Student: What is the target here, and where does the binder sit on it?

Tutor: It is a transcriptional regulator from Pseudomonadota, a protein that helps control gene expression, and the chain shown may be only one domain of it. The binder is a nanobody, which reaches its target mainly through three loops: CDR1, CDR2 and CDR3. The site is largely helical, running from Leu77 to Ala88, with Glu5 and Ile26 nearby. Around it lie the loop residues Met1, Lys2, Lys30, Arg89, Asn90 and Cys91. So it offers greasy patches, an acidic Asp81 and a basic Arg89.

Student: Here are the two chains we start from, each numbered sequentially from its first residue.
Target: MKLEEAAKQLEALGNPTRLAIYRILIRHGKDGCPVGEIRKKLDIPASTLSHHIGKLVNAGLITQERDSRSLFCKADLTNMDTLMTFLARNCCAEESCFQIAS
Starting nanobody: QVQLAESGGGLVQAGGSLRLSCAASGRTDSISFWGWFRQAPGKERDFVAGILNFLGITYYADSVKGRFTITRDNYKNTLYLQMDSLKPEDTAVYYCKGEIVTEDSPEPEDVWGQGTLVTVSS

In silico complex, binder last:
Amino acid sequence: MKLEEAAKQLEALGNPTRLAIYRILIRHGKDGCPVGEIRKKLDIPASTLSHHIGKLVNAGLITQERDSRSLFCKADLTNMDTLMTFLARNCCAEESCFQIAS
Amino acid sequence: QVQLAESGGGLVQAGGSLRLSCAASGRTDSISFWGWFRQAPGKERDFVAGILNFLGITYYADSVKGRFTITRDNYKNTLYLQMDSLKPEDTAVYYCKGEIVTEDSPEPEDVWGQGTLVTVSS
């Protein structure tokens, strides 16, 4: 994962509404959640929800698909695992790299 | 640099059980996907089971669902595959795979173990 890609995903999550959307979708795991249910849970206008979903899709954090009855959103679980691994890897590898010159 | 070492393969009668282990060493905090694949003689390497290492979400091939269980021990850096209700069709070399997140590539890099043979006799 490149630094620019990780930064774009974090920027997309750096909004309270988009973070709330994402947390709803992550709880549904592999099944996803209908857009109407997301709207109801957040109590926001449909146009506002559509705008924020678009930003999350563009960043690669969620996917949208239509079944015959409704539009579904799903968290991209593989992408989220990669992002979290990217952030956490090599923790403390340069610990004590500062030394006081004598 | 991640190294994977499988163990636990062997000969077992149909209906029996085996537990495979995959010990990881090196920079194990870079593993995003961790899983098991198998290759029967003359066939391609097929997905068996895997786990998203940070989130803990598991995936299974349809052919093993309900019979095999993947688990991990983060303290020991070890992935397990519990194989129950074994069938002759499960006979294969089982490989451990890790997908390693790096900063050098947009996609994770693959690391494979040496393989462990499982033979299921009728």
How should I read the claims about binding?

Tutor: As predictions. The structures and the effects on binding are all computed, the latter from how a structure prediction model scores the interface, and nothing is measured. Each mutant is compared with the reference, the best design so far.

Student: Start in CDR3, with T102W/P106M. What do the old residues do?

Tutor: Binder Thr102 makes a backbone-to-backbone hydrogen bond with target Met1, while Pro106 lies only lightly against target Met1, Lys2 and Glu5. With both substitutions, predicted binding is weaker, and the starting design remains the reference. Trp102's backbone now bonds to Arg89, and Met106 gains a backbone bond to Met1 and rests on Met1, Lys2 and Phe86. However, binder Glu103 loses Phe86 and Ser105 loses its bond to Met1. Two bulky side chains may be disturbing the loop, though the pair can't be separated.

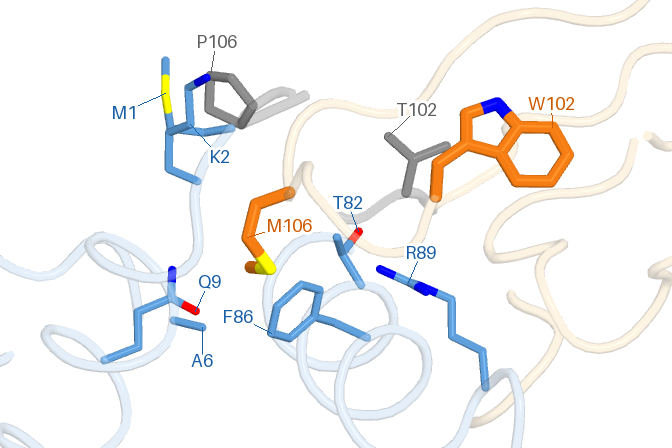
Close-up of T102W/P106M, with the old binder laid onto the new pose: old side chains gray, new ones orange, and target residues including Met1, Lys2, Phe86 and Arg89 blue. Only one of the repeated predictions is pictured each time, with dashes for its possible hydrogen bonds; a bond that most other predictions lack is treated as absent in the text.

Student: Next is N53Y/S105V, one substitution in CDR2 and one in CDR3.

Tutor: Asn53 has slight contact with target Asp81, and Ser105 shares a backbone-to-backbone hydrogen bond with Met1. Predicted affinity falls, so the reference stays. Yet Tyr53 still only grazes Asp81, Val105 keeps the bond to Met1, and binder Phe54 even gains contact with Thr85. The contacts don't explain the loss, nor say which substitution causes it.

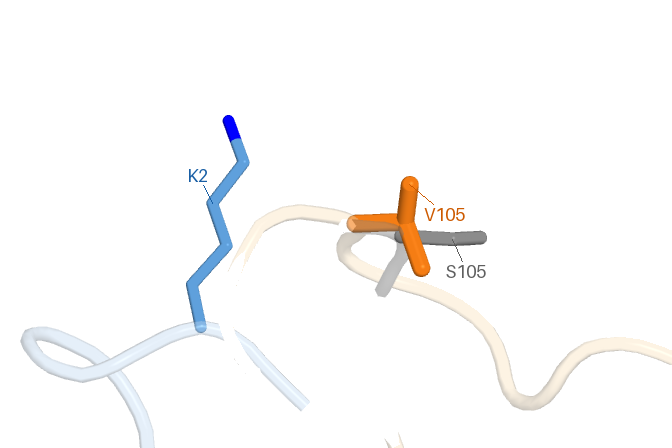
Close-up of S105V, with target Lys2 drawn.

Student: What about T102S alone? Thr102 has that backbone bond to Met1.

Tutor: Predicted binding is unchanged, and the reference is kept. Ser102 makes the same backbone-to-backbone bond. Serine is threonine without a methyl group, and that methyl seems to matter little here.

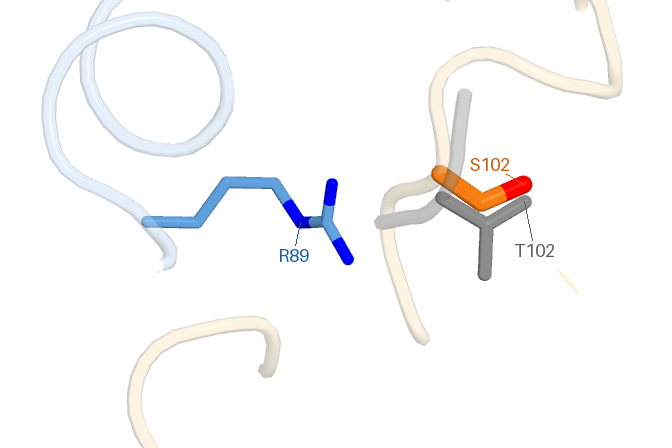
Close-up of T102S, with target Arg89 drawn.

Student: Now CDR1. Ser30 hydrogen-bonds to target Arg89. How does S30P do?

Tutor: Predicted binding is reduced, and the reference does not change. Pro30 rests against Thr85 and Arg89, binder Asp29 forms a salt bridge with Arg89, and Glu103 touches Arg89 too. Against those gains, three hydrogen bonds go: Ser30 to Arg89, Arg27 to Asn90, and Asp29 to the backbone of Asn90. Proline has no side-chain hydroxyl to replace serine's, so the lost bonds probably outweigh the new contacts.

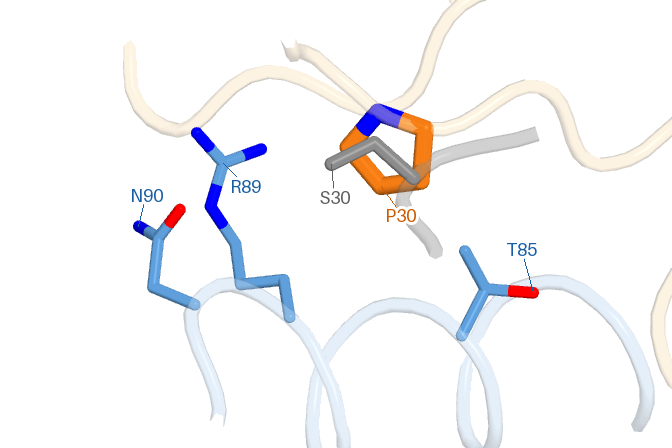
Close-up of S30P, with target Thr85, Arg89 and Asn90 drawn.

Student: The next mutant touches all three loops: S32P/N53Q/V101Q.

Tutor: Ser32 rests on target Thr85, and Asn53 grazes Asp81. Val101 sits against Thr82, Thr85 and Phe86, and its backbone bonds to Arg89. Predicted affinity falls sharply, leaving the reference in place. The model can't place this mutant reliably on the target, so there are no new contacts to read. One plausible factor is polar glutamine replacing greasy valine beside Phe86, but the three substitutions are not separated.

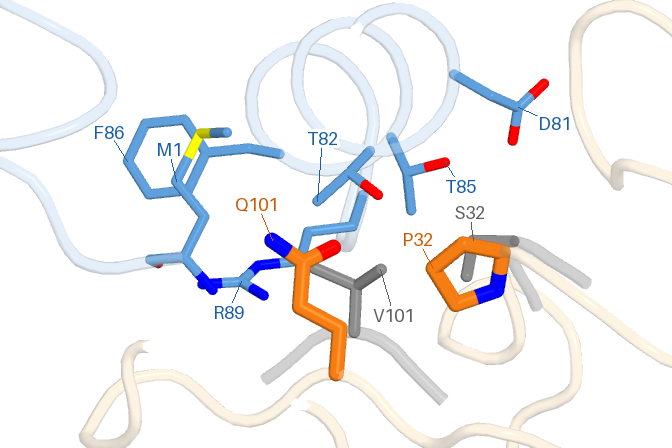
Close-up of S32P/V101Q, with target residues including Asp81, Thr82, Thr85, Phe86 and Arg89 drawn.

Student: And S32H/L52Y/E103Y? Ser32 is the residue on Thr85.

Tutor: Yes. Leu52, in CDR2, covers target Leu77, Thr78 and Asp81, and Glu103 leans on Phe86. Predicted binding is much weaker, and the reference holds. Again the mutant's position is too uncertain for its contacts to be trusted. All three new side chains are larger than the old ones, so crowding is a possible cause, with no way to assign it to one position.

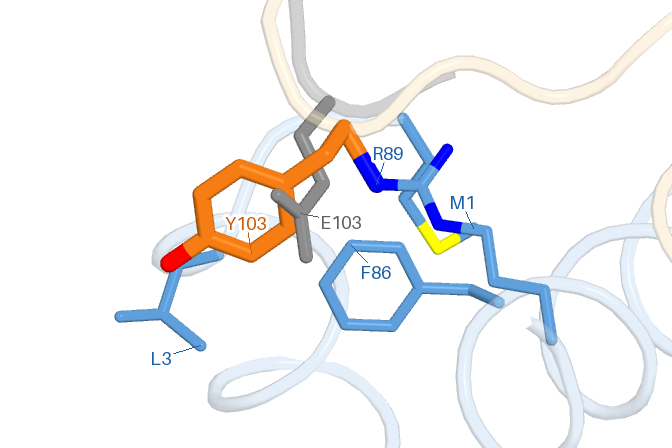
Close-up of E103Y, with target Met1, Leu3, Phe86 and Arg89 drawn.

Student: Then S30T/S32E, with both substitutions in CDR1.

Tutor: Ser30 bonds to Arg89 and Ser32 touches Thr85. The result is a large drop in predicted affinity, and the reference stands. No dependable new contacts emerge. Threonine keeps serine's hydroxyl, whereas glutamate brings a negative charge into a region that includes Asp81. That makes S32E the likelier problem, but this is only an inference from a double mutant.

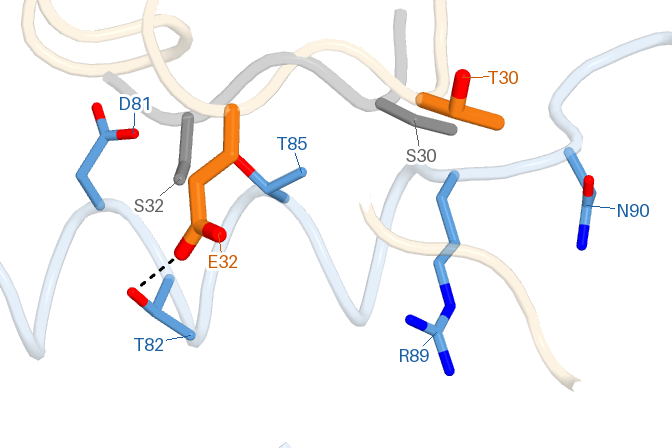
Close-up of S30T/S32E, with target Asp81, Thr82, Thr85, Arg89 and Asn90 drawn.

Student: S32E comes up again in S32E/F54L/D104Q. What do the other two residues do?

Tutor: Phe54 rests on target Met84 while its backbone bonds to Asp81, and Asp104 lies near Lys2 with little contact. Predicted binding is again far weaker, and the reference is retained. The mutant isn't placed confidently, so its contacts are unknown. The charge at position 32 may contribute here too, but the loss of Phe54's aromatic ring is an equally open possibility.

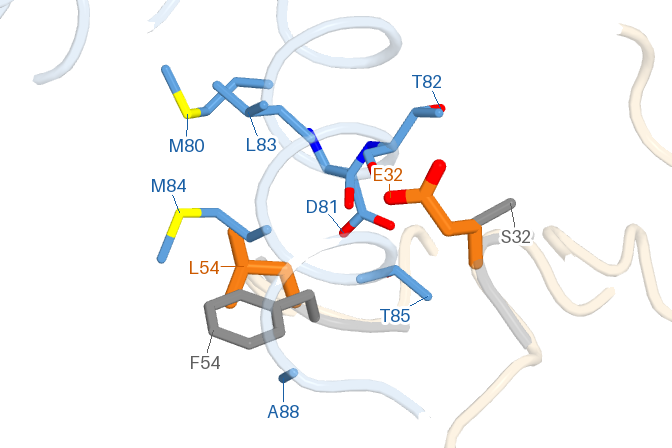
Close-up of S32E/F54L, the mutant laid onto the earlier design's pose, with target residues including Asp81, Met84, Thr85 and Ala88 drawn.

Student: I57V looks tiny. Ile57 in CDR2 sits on target Leu77, doesn't it?

Tutor: It does. Predicted affinity rises, and I57V becomes the new reference. Val57 still rests on Leu77, so the listed contacts don't account for the gain. Valine is slightly smaller and just as greasy, and perhaps it simply fits better.

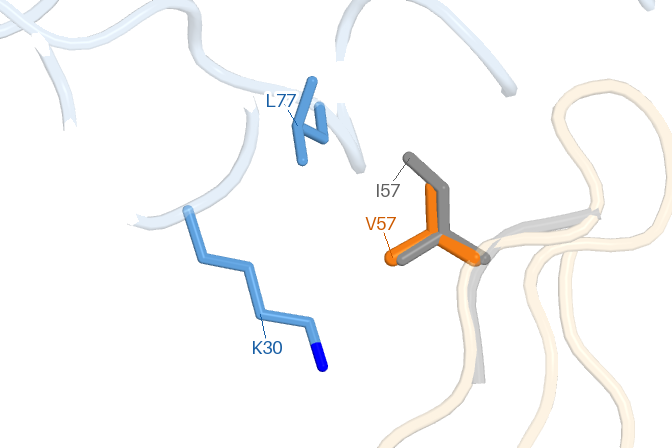
Close-up of I57V, with target Lys30 and Leu77 drawn.

Student: On that background, what does V101M do? Val101 touches Thr82, Thr85 and Phe86, with a backbone bond to Arg89.

Tutor: Predicted binding is weaker, so I57V remains the reference. Met101 keeps those three neighbours and adds contact with Arg89. Phe54 also reaches Thr85 and Ala88, and Asn53's backbone bonds to Asp81. But the backbone bond from position 101 to Arg89 disappears, as do Ser30's bond to Arg89 and Thr102's to Met1. The longer side chain seems to buy surface contact at the expense of hydrogen bonds.

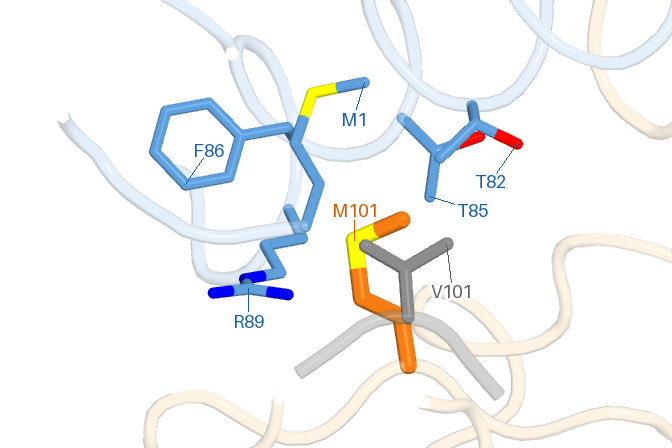
Close-up of V101M, with target Met1, Thr82, Thr85, Phe86 and Arg89 drawn.

Student: Back to CDR2 with L52F/N53A. Leu52 covers Leu77, Thr78 and Asp81, and Asn53 grazes Asp81.

Tutor: Predicted affinity drops heavily, and the reference is unchanged. Phe52 touches the same three target residues and Ala53 still grazes Asp81, but neighbouring Leu55 loses Met80. The larger phenylalanine may push Leu55 aside. Even so, that one lost contact looks small beside the size of the fall, and N53A may share the blame.

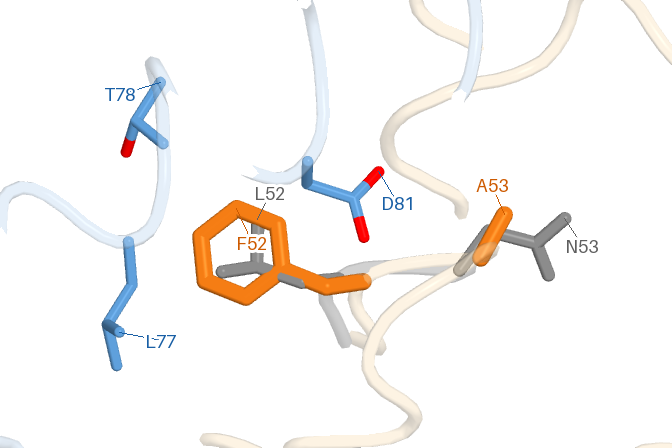
Close-up of L52F/N53A, with target Leu77, Thr78 and Asp81 drawn.

Student: What about P106A on its own, where proline has only light contact with Met1, Lys2 and Glu5?

Tutor: Predicted binding is about the same, and the reference carries on. Ala106 has the same light contacts. A residue at the edge of the interface probably has little to lose when it shrinks.

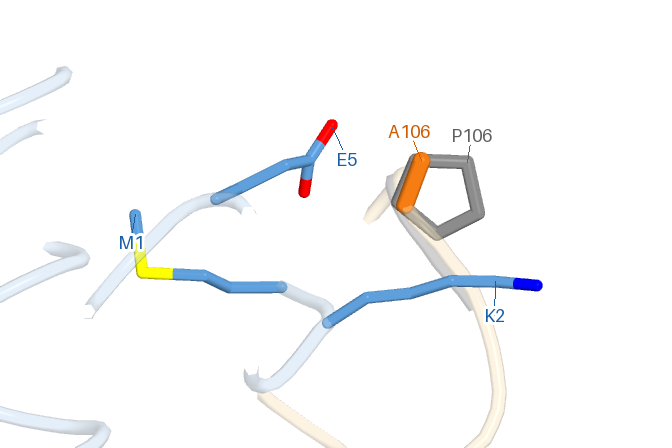
Close-up of P106A, with target Met1, Lys2 and Glu5 drawn.

Student: And R27Y in CDR1? That swaps a positive charge for an aromatic ring.

Tutor: In the current reference, Arg27 makes only marginal contact with target Asn90. The substitution leaves predicted affinity level, and the reference stays. Tyr27 touches Asn90 just as lightly, so the charge doesn't appear to be needed.

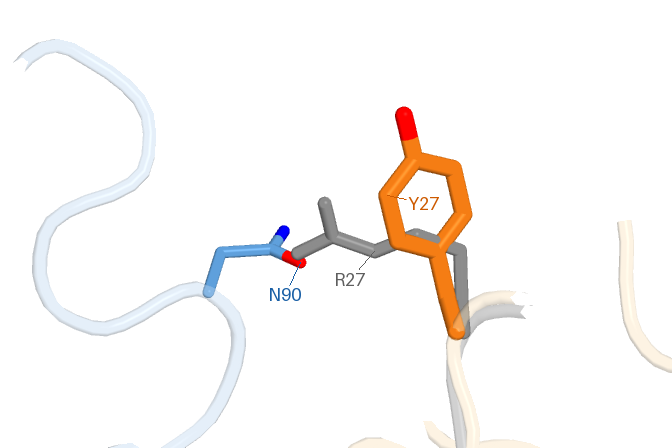
Close-up of R27Y, with target Asn90 drawn.

Student: Now S32G/L52N/Y59W. I know Ser32 sits on Thr85 and Leu52 on Leu77, Thr78 and Asp81.

Tutor: And Tyr59 lies against target Lys30. Predicted binding is greatly reduced, and the reference survives. The mutant has no trustworthy placement, so we can't see what replaces those contacts. Asparagine puts a polar group where leucine faced Leu77, which may hurt, but none of the three substitutions is isolated.

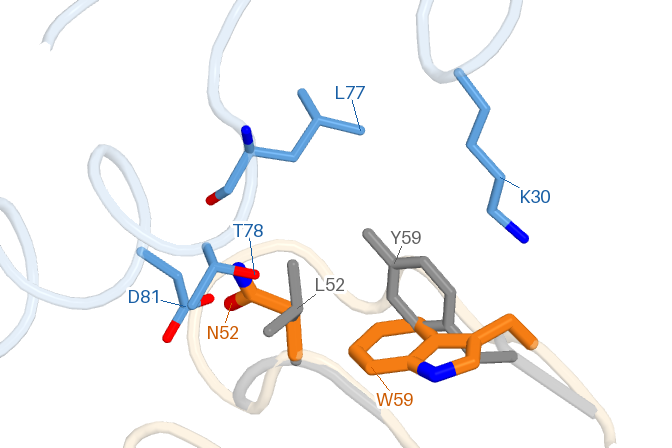
Close-up of L52N/Y59W, the mutant laid onto the earlier design's pose, with target Lys30, Leu77, Thr78 and Asp81 drawn.

Student: Next, N53M/E103D. Asn53 grazes Asp81 and Glu103 leans on Phe86.

Tutor: Predicted binding is improved, and this mutant becomes the reference, with I57V still in it. Asp103 gives up Phe86 but forms a salt bridge with Arg89, and Val101 now touches Arg89 as well. Met53 grazes Asp81 much as asparagine did. The new pairing of opposite charges is the most visible gain, although N53M could also contribute.

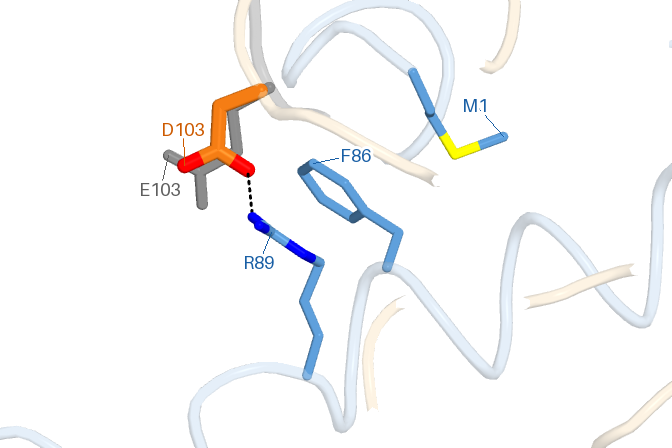
Close-up of E103D, with target Met1, Phe86 and Arg89 drawn.

Student: What happens with F54G? Phe54 rests on Met84 and its backbone bonds to Asp81.

Tutor: Predicted affinity falls, and the reference is kept. Gly54 preserves the backbone bond, and Leu55 moves into contact with Met84. What is missing is the aromatic side chain, and its greasy surface is probably what the design misses.

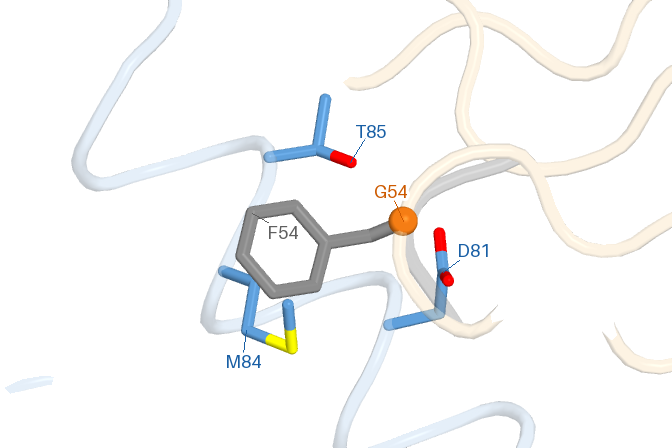
Close-up of F54G, with target Asp81, Met84 and Thr85 drawn.

Student: Then V57I, which puts the original isoleucine back in place of the valine on Leu77.

Tutor: Predicted binding is weaker, so valine stays in the reference. Ile57 still touches Leu77, and Phe54 gains contact with Asp81. Once more the contacts don't reveal why, but the preference for valine now appears in two backgrounds.

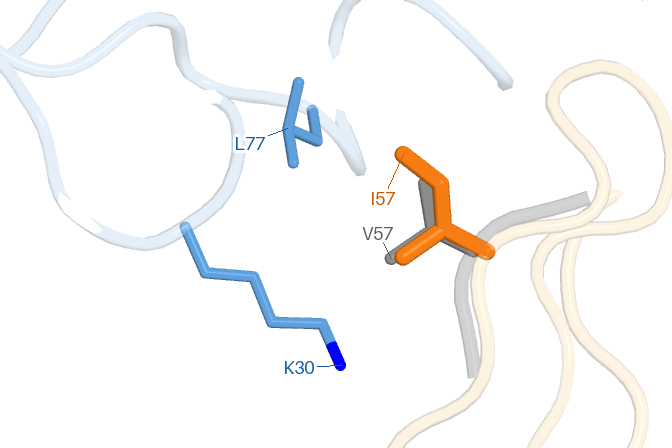
Close-up of V57I, with target Lys30 and Leu77 drawn.

Student: S32G appeared earlier in a triple mutant. What does it do alone, with Ser32 resting on Thr85?

Tutor: Predicted affinity holds steady, and the reference does not move. Gly32 only skims Asp81 and Thr85, and Val101 loses its contact with Arg89. Serine's small side chain apparently adds little, so S32G alone is unlikely to explain that triple mutant's heavy loss.

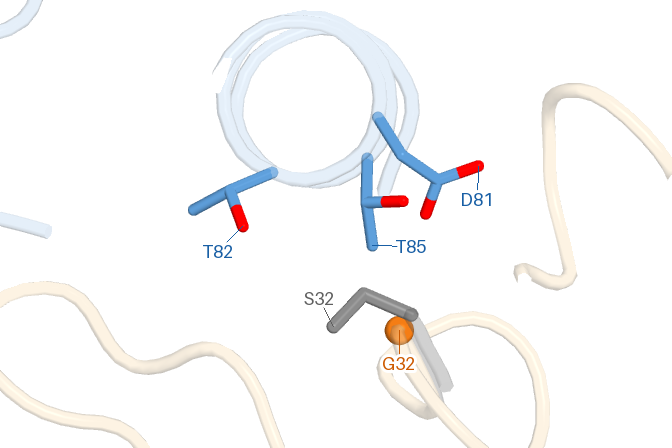
Close-up of S32G, with target Asp81, Thr82 and Thr85 drawn.

Student: And L52G/I100V/S105A?

Tutor: Leu52 covers Leu77, Thr78 and Asp81. Ile100 has no steady contact with the target, and Ser105 has its backbone bond to Met1. Predicted binding is stronger, and the triple mutant becomes the reference. Gly52 only skims Asp81, Val100 remains without steady contact, and Ala105 keeps the bond to Met1. Elsewhere, binder Phe33 reaches Thr78 and Phe54 reaches Asp81. Those contacts may offset the loss of leucine, but the gain belongs to the trio as a whole.

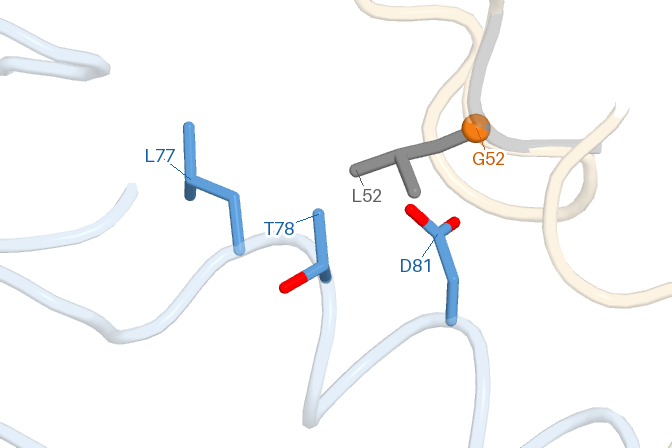
Close-up of L52G, with target Leu77, Thr78 and Asp81 drawn.

Student: So which design is the overall best?

Tutor: That last one. It carries L52G, N53M, I57V, I100V, E103D and S105A, and its predicted affinity is far above the starting design's.
Final nanobody: QVQLAESGGGLVQAGGSLRLSCAASGRTDSISFWGWFRQAPGKERDFVAGIGMFLGVTYYADSVKGRFTITRDNYKNTLYLQMDSLKPEDTAVYYCKGEVVTDDAPEPEDVWGQGTLVTVSS

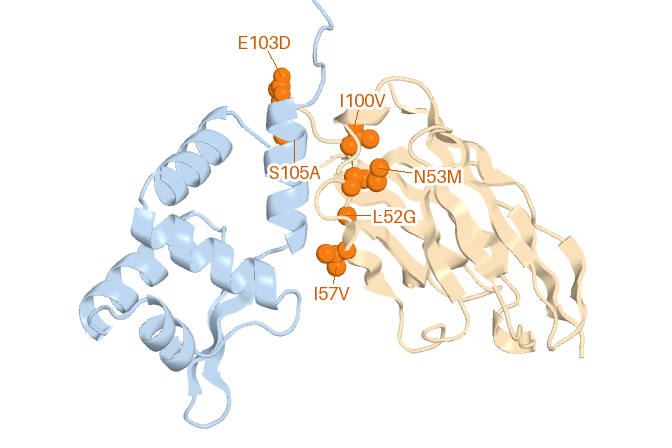
The whole final complex, with the target pale blue, the binder pale orange, and the side chains that differ from the start shown as orange spheres.

Student: What, then, does this target want from a binder?

Tutor: The predictions favor a greasy CDR2 on the helix. Phe54 should stay aromatic, since glycine weakens predicted binding, and position 57 prefers valine to isoleucine. Leu55 touches Leu77, Met80 and Asp81 in the final model, so it looks worth keeping, though it was never varied. Position 52 doesn't need leucine: glycine is tolerated within an improved trio, while phenylalanine, tyrosine and asparagine all appear in mutants that fall heavily, always with other substitutions.

Around Arg89, the predictions favor hydrogen bonds and negative charge. Ser30 is better than proline there, and Asp103 offers a salt bridge, with the caveat that it arrived alongside N53M. Val101 suits the patch formed by Thr82, Thr85 and Phe86: methionine is worse, and glutamine appears only in a triple mutant that fails badly in prediction.

At Met1, the backbone bonds from positions 102 and 105 matter more visibly than their side chains. Serine replaces Thr102 without cost, and alanine at 105 sits in the best design. Positions 27 and 106 tolerate tyrosine and alanine respectively.

Student: And what should I avoid?

Tutor: Be wary of anything large or charged at position 32. Serine and glycine are equivalent there, whereas histidine, glutamate and proline occur only in combinations with large predicted losses. Be wary too of bulk at 102 and 106, where tryptophan and methionine together weaken predicted binding. And don't just count contacts: several mutants keep or gain them and still come out weaker.